A tryptophan on a β-strand marked this site on a DUF503 domain-containing protein from Thermotogales. Around it lay basic residues, a loop, and a strand and helix rich in acidic side chains. The binder was an antibody Fv, with its heavy (HC) and light (LC) chains each numbered sequentially. All structures and effects described here were computed, with predictions judged at the interface rather than measured.

Target sequence: MITVFVGVLHIKFRLFGVKSLKDKRSVIKNLISRISKDYNVSIIETDSTNSKNWASIGVAMVGKDRNHIDRIFDKIVDFVEYRMGLSVIDEEREVF

Starting design: VH: QVQLVQSGAEVKKPGASVKVSCKASGYTFTHHAISWVRQAPGQGLEWMGVINARGYTEYAQKLQGRVTMTTDTSTSTAYMELRSLRSDDTAVYYCARYGDGSFDVWGQGTTVTVSS VL: DIQMTQSPSSLSASVGDRVTITCRASEDIDGLLSWYQQKPGKAPKLLIYAANTLDTGVPSRFSGSGSGTDFTLTISSLQPEDFATYYCQQFEGSDTFGQGTKLEIK

Backbone model:
């Protein structure tokens, strides 16, 4: 039997300096697009609120081992914080 | 068993600084931001600011310039330093963990008394 | 900063009463609101997050409702342990609290 791990990552973050919901949608669309291009993951925006200052994304992937999934999720979180300048406030992850 | 444990009570004179620590256990420290909240005697709760483990900070406007929040991930500890203390800074200072869009875990509180 | 106004500031009630506490935000916060209970000498305790979701272990007599600017905490049948001060808090920005509602035994 081949073992397949499933990873789920959910992060909630603040958007500093965003002035409208239109600007927020542009930031989130760009974020999702860039992550989707660089990583073999399924990714969606999970926050349904009309907040200008908060957003959240949900990410899922499969992998051959837990450490690989954790490394990819670490890279995604670092990308959100350091490359996109979005401040991660809450993170949940599980690997099944 | 998620727990936030704060440093002990402090008595300070006006003009001094205070640094309160908040040690986290029972969870992955870098996964949750820490906020600081204070409560003056007989008064309500006042949000002071938030820090994540990656260096992001946001401070209440009235405290901007007087407060610094830091973390040490190697010890799972958050710190709050308040400078240029005044008598109206007398309060119980709480740390609280951000989780699920709320403060789901609170420290026991640290009493800071500012008197001459 | 978003201002949070609670009503009433204090309330006297008897065990078994139904109690309603309201919280109004100065601007739209969607559902980004939590309710806390605080007893003297203790840290606040989370009751409800996301306006209407009970935290684990909170009795079902507590409920929250509302969205946008107007929010309500309801205790359907007061128990002796429910006499405390209750705070709302918004999380849209600067995470400000309401001024509190003190619930006392009549």
């Amino acid at each position: 039997m081949i073992t397949v791990f499933v990873g789920v990552l959910h992060i909630k973050f603040r958007l500093f300096g965003v002035k409208s919901l239109k600007d927020k949608r542009s930031v989130i669309k760009n974020l999702i697009s860039r992550i989707s291009k660089d990583y073999n993951v399924s990714i969606i925006e999970t926050d349904s609120t009309n907040s200008k200052n908060w957003a959240s994304i949900g990410v899922a992937m499969v992998g051959k081992d837990r450490n690989h999934i954790d490394r990819i999720f670490d890279k995604i979180v670092d990308f959100v914080e350091y490359r996109m300048g979005l401040s991660v406030i809450d993170e949940e992850r599980e690997v099944f | 068993q998620v727990q936030l444990v704060q440093s002990g009570a402090e008595v300070k004179k006006p003009g001094a600084s205070v640094k309160v620590s908040c040690k986290a256990s029972g969870y992955t420290f870098t996964h949750h931001a820490i906020s600081w909240v204070r409560q003056a005697p007989g008064q309500g709760l006042e949000w002071m600011g938030v820090i994540n483990a990656r260096g992001y900070t946001e401070y209440a406007q009235k405290l901007q310039g007087r407060v610094t929040m830091t973390t040490d991930t190697s010890t799972s500890t958050a710190y709050m330093e308040l400078r240029s203390l005044r008598s109206d800074d007398t309060a119980v200072y709480y740390c609280a963990r951000y989780g699920d869009g709320s403060f789901d875990v609170w420290g026991q509180g640290t009493t800071v008394t500012v008197s001459s | 900063d978003i201002q949070m106004t609670q009503s009433p500031s204090s309330l006297s009630a008897s065990v078994g009463d139904r109690v309603t506490i309201t919280c109004r935000a100065s601007e739209d916060i969607d559902g980004l609101l939590s309710w806390y209970q605080q007893k003297p000498g203790k840290a606040p305790k989370l009751l409800i997050y996301a306006a209407n979701t009970l935290d684990t272990g909170v009795p079902s007599r507590f409920s929250g409702s509302g969205s946008g600017t107007d929010f309500t905490l309801t205790i359907s049948s007061l128990q002796p342990e429910d006499f405390a001060t209750y705070y709302c808090q918004q999380f849209e920005g600067s995470d400000t609290f309401g001024q509190g509602t003190k619930l006392e035994i009549k």

At the outset, the HC lay along the target strand from S87 to R93, while the LC met W54 and the loop before it. Below, binder residues carry HC or LC, and unlabelled residues belong to the target. Each round mutated the incumbent, the best design so far, and was compared with it.

Round 1 changed H to R at HC position 31. The histidine had packed against E91 and R93, with a backbone hydrogen bond to E91. Predicted affinity increased, and the mutation was kept. Arginine preserved those contacts and added a salt bridge to E91, which probably outweighed its proximity to the positive R93.

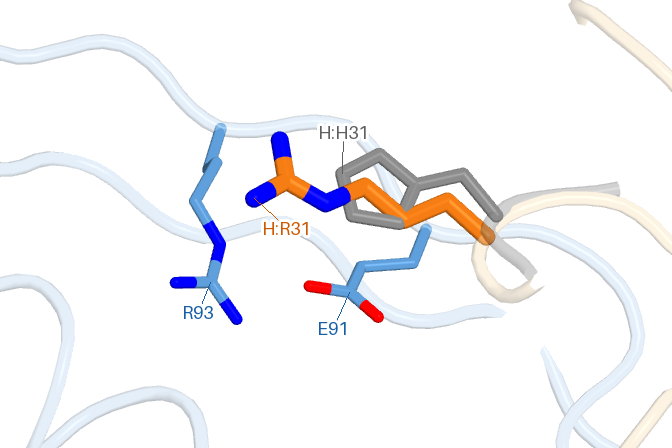
H to R at HC position 31 beside E91 and R93, with the old side chain gray, the new one orange and target residues blue. Only one of the repeated predictions is pictured each time, with dashes for its possible hydrogen bonds; the text counts only contacts that most of the models share.

Round 2 tried F to Q at LC position 91, whose backbone was hydrogen-bonded to W54. Computed binding went up, giving a new incumbent. Glutamine made the same bond, so local contacts did not explain the gain. Elsewhere, HC Y56 gained contacts with R14 and F16, while LC D95 lost its salt bridge to R14.

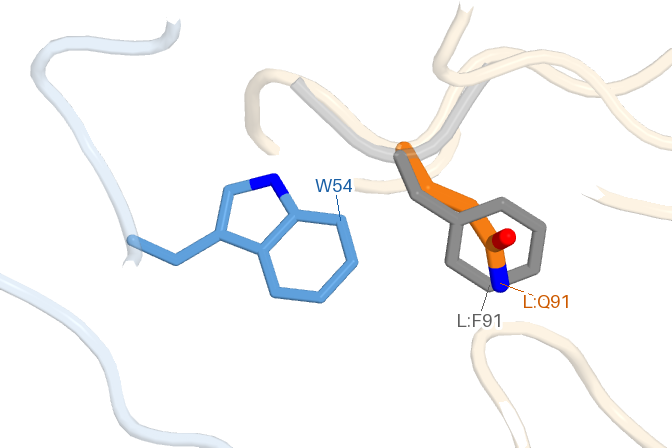
F to Q at LC position 91, with W54.

Round 3 combined R to Y at HC position 54, Y to N at HC position 98 and S to R at LC position 94. HC R54 now formed a salt bridge with D78 and rested on E81 and Y82; HC Y98 lay against I89, and LC S94 grazed R14. The modelled interaction became much weaker. No reliable binding arrangement emerged, leaving the responsible mutation unclear.

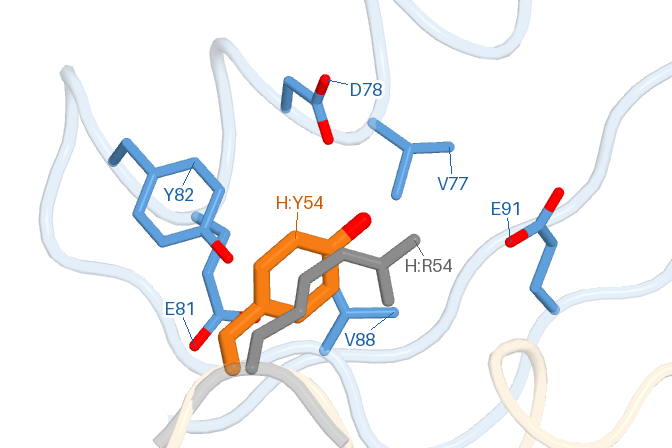
R to Y at HC position 54, overlaid on the earlier pose near D78, E81 and Y82.

In round 4, the mutation was Y to W at HC position 56. Tyrosine had hydrogen-bonded to R14 and covered R14, F16, S87 and I89. Predicted affinity held steady, and the incumbent stayed. Tryptophan covered the same patch without the hydrogen bond, suggesting that aromatic packing mattered more than the hydroxyl.

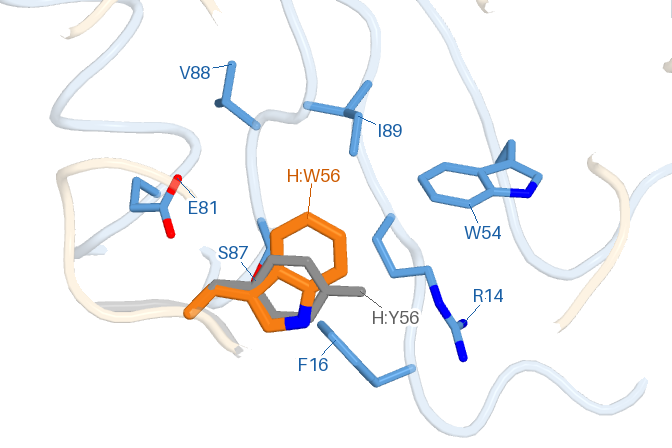
Y to W at HC position 56, among R14, F16, S87 and I89.

Round 5 paired G to D at LC position 93 with D to F at LC position 95. The glycine had only brushed R14, and the aspartate had no persistent partner. The modelled interaction got stronger, and both mutations were carried forward. LC D93 remained peripheral, but LC F95 packed against R14 and W54, and HC Y98 gained a hydrogen bond to K12. An aromatic ring suits arginine and tryptophan neighbours, although neither mutation was tested alone.

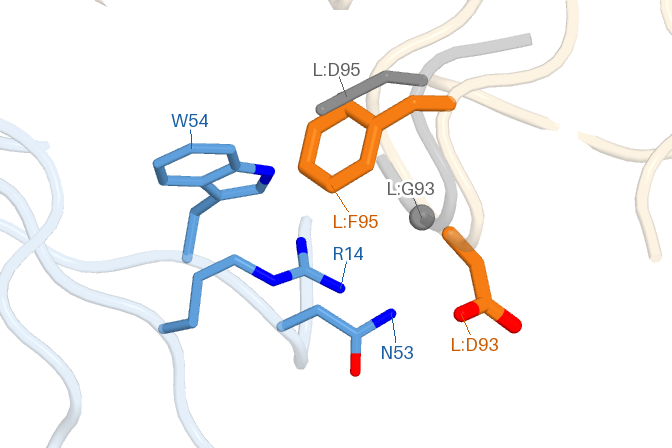
G to D at LC position 93 and D to F at LC position 95, with R14, N53 and W54.

Round 6 substituted A to I at HC position 33, where alanine sat against I89 and shared a backbone hydrogen bond with it. Computed binding went down sharply. The binder shifted, losing that bond and the one between HC R31 and E91. The branched side chain was probably too bulky to let the backbones meet.

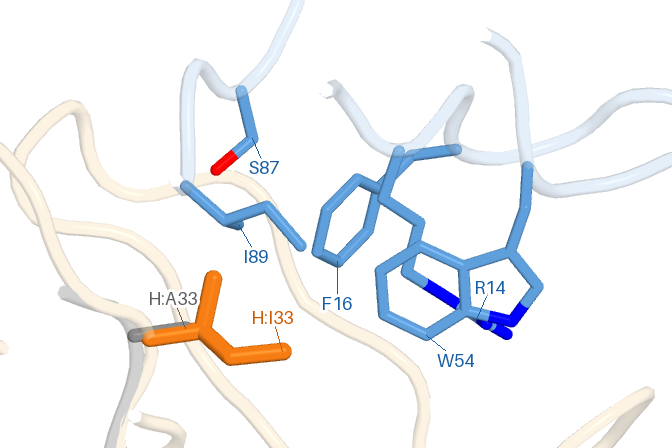
A to I at HC position 33 near F16 and I89, with the earlier binder overlaid on the new pose.

Round 7 brought R to K at HC position 54, Y to Q at HC position 56 and E to R at LC position 92. The HC residues had held the helix and the patch around I89, respectively; LC E92 had hydrogen-bonded to S51, N53 and R14. Predicted affinity decreased greatly. In a different pose, HC K54 lost the D78 salt bridge, HC Q56 touched only F16, and LC R92 kept none of its former partners, bonding instead to W54. Any of these losses could have contributed.

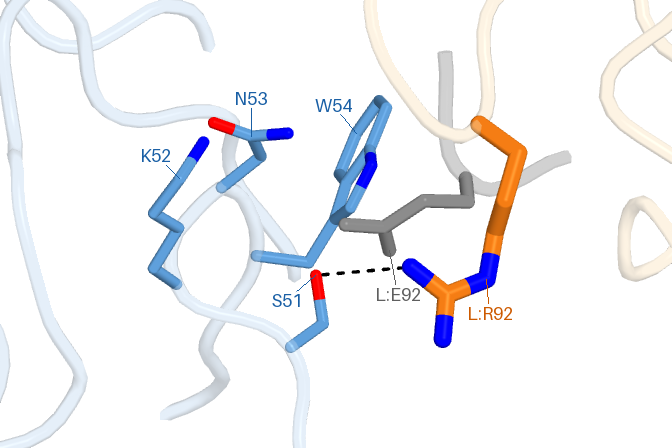
E to R at LC position 92, beside S51, K52, N53 and W54.

Round 8 tested H to V at HC position 32, a hydrogen-bond partner of D90. The modelled interaction got weaker. Valine made only glancing contact with I89 and D90, and its nonpolar side chain could not replace the bond, the likely cause.

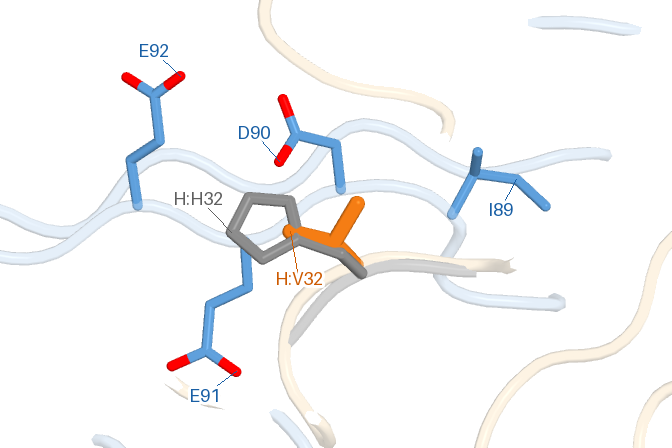
H to V at HC position 32, along I89 to E92.

Round 9 joined A to Y at HC position 33, against I89, with G to R at HC position 101, on the fringe of K12 and D90. Computed binding fell steeply. HC Y33 reached R14, F16 and S87, but the binder moved and its backbone bonds to I89 and E91 disappeared. HC R101 sat near the positive K12. Crowding and repulsion were both plausible causes.

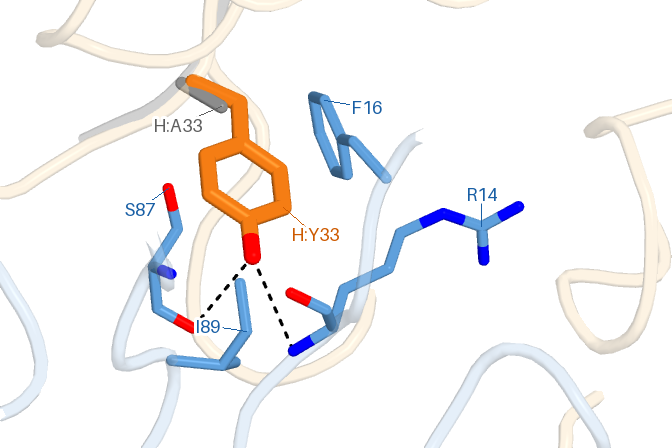
A to Y at HC position 33 near R14, F16, S87 and I89, with the earlier binder overlaid on the new pose.

Round 10 made three HC mutations: R to P at position 31, N to F at position 52 and R to F at position 54. The arginines had formed salt bridges with E91 and D78, while the asparagine had hydrogen-bonded to E81 and the V88 backbone. A large decrease in predicted affinity followed. The displaced binder set the new residues against Y82, F16 and G85, respectively. This nonpolar packing apparently could not replace the polar network.

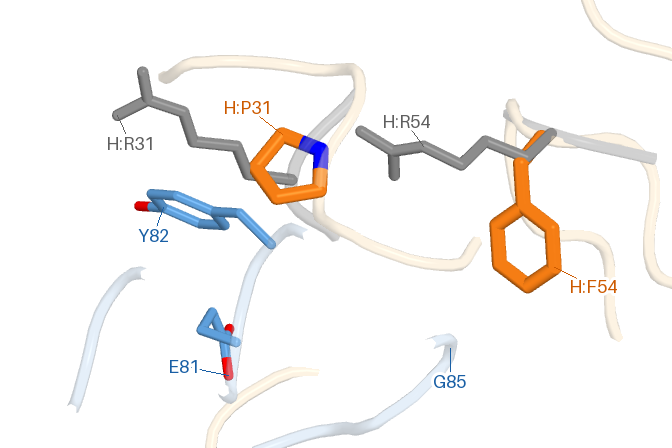
R to P at HC position 31 and R to F at HC position 54 near E81, Y82 and G85, with the earlier binder overlaid on the new pose.

Round 11 introduced D to M at LC position 93, which only skimmed R14 and N53. Computed binding was essentially unchanged, so aspartate stayed. Methionine was equally peripheral, suggesting that the charge here mattered little.

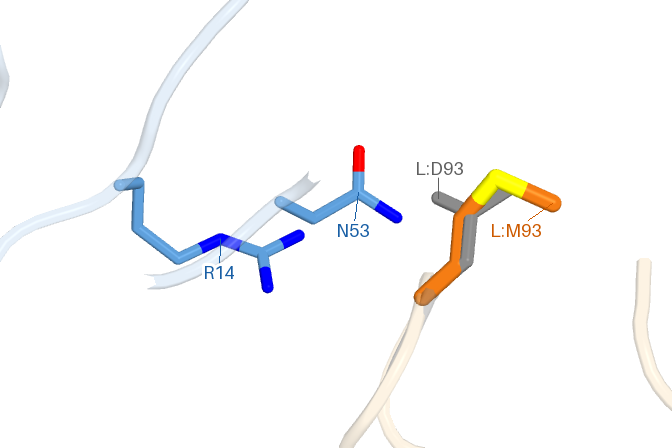
D to M at LC position 93, with R14 and N53.

Round 12 coupled A to I at HC position 33, beside I89, with Y to N at HC position 98. The tyrosine had hydrogen-bonded to K12 and packed against K12, W54, I89 and D90. The modelled interaction was far weaker. The pose slipped, the backbone bonds to I89 and E91 broke, and HC N98 made little contact. Because isoleucine alone had caused a large loss, the asparagine's share was uncertain.

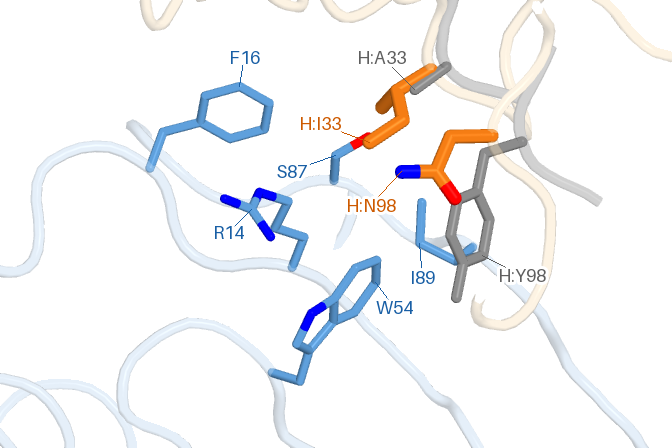
A to I at HC position 33 and Y to N at HC position 98 near F16, W54 and I89, with the earlier binder overlaid on the new pose.

Round 13 combined R to K at HC position 54, the partner of D78, with Y to E at HC position 98, the partner of K12. Predicted affinity dropped markedly. In the shifted complex, HC K54 bonded to the E81 backbone and HC E98 formed a salt bridge with R14. These contacts seemingly did not compensate for losing D78, K12 and the backbone bond to E91.

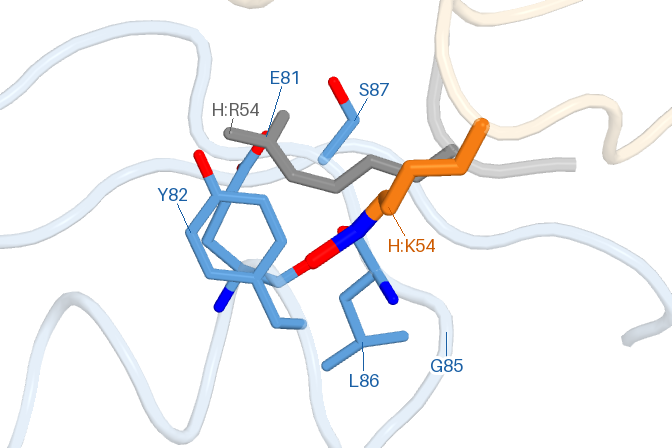
R to K at HC position 54 near E81 and Y82, with the earlier binder overlaid on the new pose.

Round 14 tried A to S at HC position 33, again facing I89. The modelled interaction stayed about as strong, and alanine was retained. Serine kept the backbone pairing and added its own hydrogen bond to the I89 backbone. Its small size probably explained the tolerance.

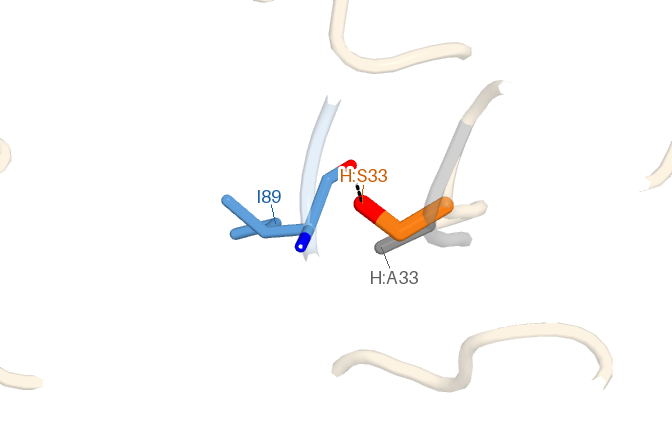
A to S at HC position 33, with I89.

Round 15 changed Y to W at position 56, G to R at position 99 and D to K at position 100, all in the HC. The tyrosine had contacted R14, F16, S87 and I89, the glycine had grazed D90, and the aspartate had lain near the negative E92. Computed binding went up, and all three were kept. HC W56 reached W54, HC R99 formed a salt bridge with E92, and HC K100 packed against E92 with a backbone bond to D90. Since tryptophan alone had been neutral earlier, better charge matching was the likelier explanation, though it was not isolated.

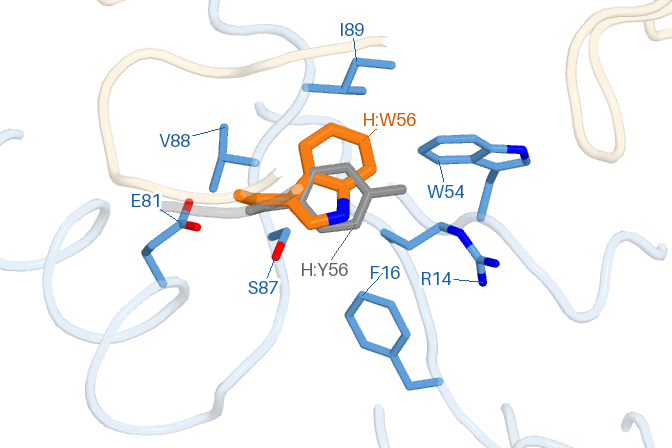
Y to W at HC position 56, among R14, W54, S87 and I89.

This variant was the best overall, with a confidently modelled interface and much higher predicted affinity than the start. It carried HC R31, W56, R99 and K100, and LC Q91, D93 and F95.

Final design: VH: QVQLVQSGAEVKKPGASVKVSCKASGYTFTRHAISWVRQAPGQGLEWMGVINARGWTEYAQKLQGRVTMTTDTSTSTAYMELRSLRSDDTAVYYCARYRKGSFDVWGQGTTVTVSS VL: DIQMTQSPSSLSASVGDRVTITCRASEDIDGLLSWYQQKPGKAPKLLIYAANTLDTGVPSRFSGSGSGTDFTLTISSLQPEDFATYYCQQQEDSFTFGQGTKLEIK

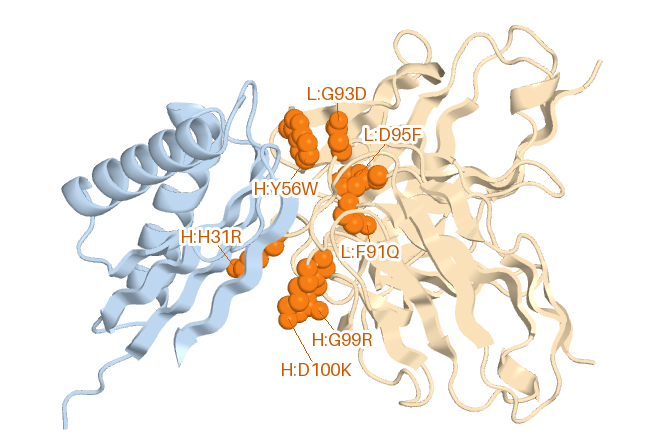
The final complex, with the target pale blue, the binder pale orange and side chains differing from the start as orange spheres.

The predictions favored close backbone pairing with I89 and E91, supported by a small residue at HC position 33 and a hydrogen-bonding histidine at HC position 32. They favored positive charge facing the acidic strand, at HC position 31 and probably 99 and 100, and aromatic rings around R14, W54 and I89, at HC positions 56 and 98 and LC position 95. Glutamine beat phenylalanine at LC position 91, for unclear reasons. HC N52, R54 and Y98 and LC E92 appeared worth preserving, although they were replaced only in combinations. The clearest things to avoid were bulk at HC position 33 and nonpolar substitutions that removed bonds to the target's acidic residues.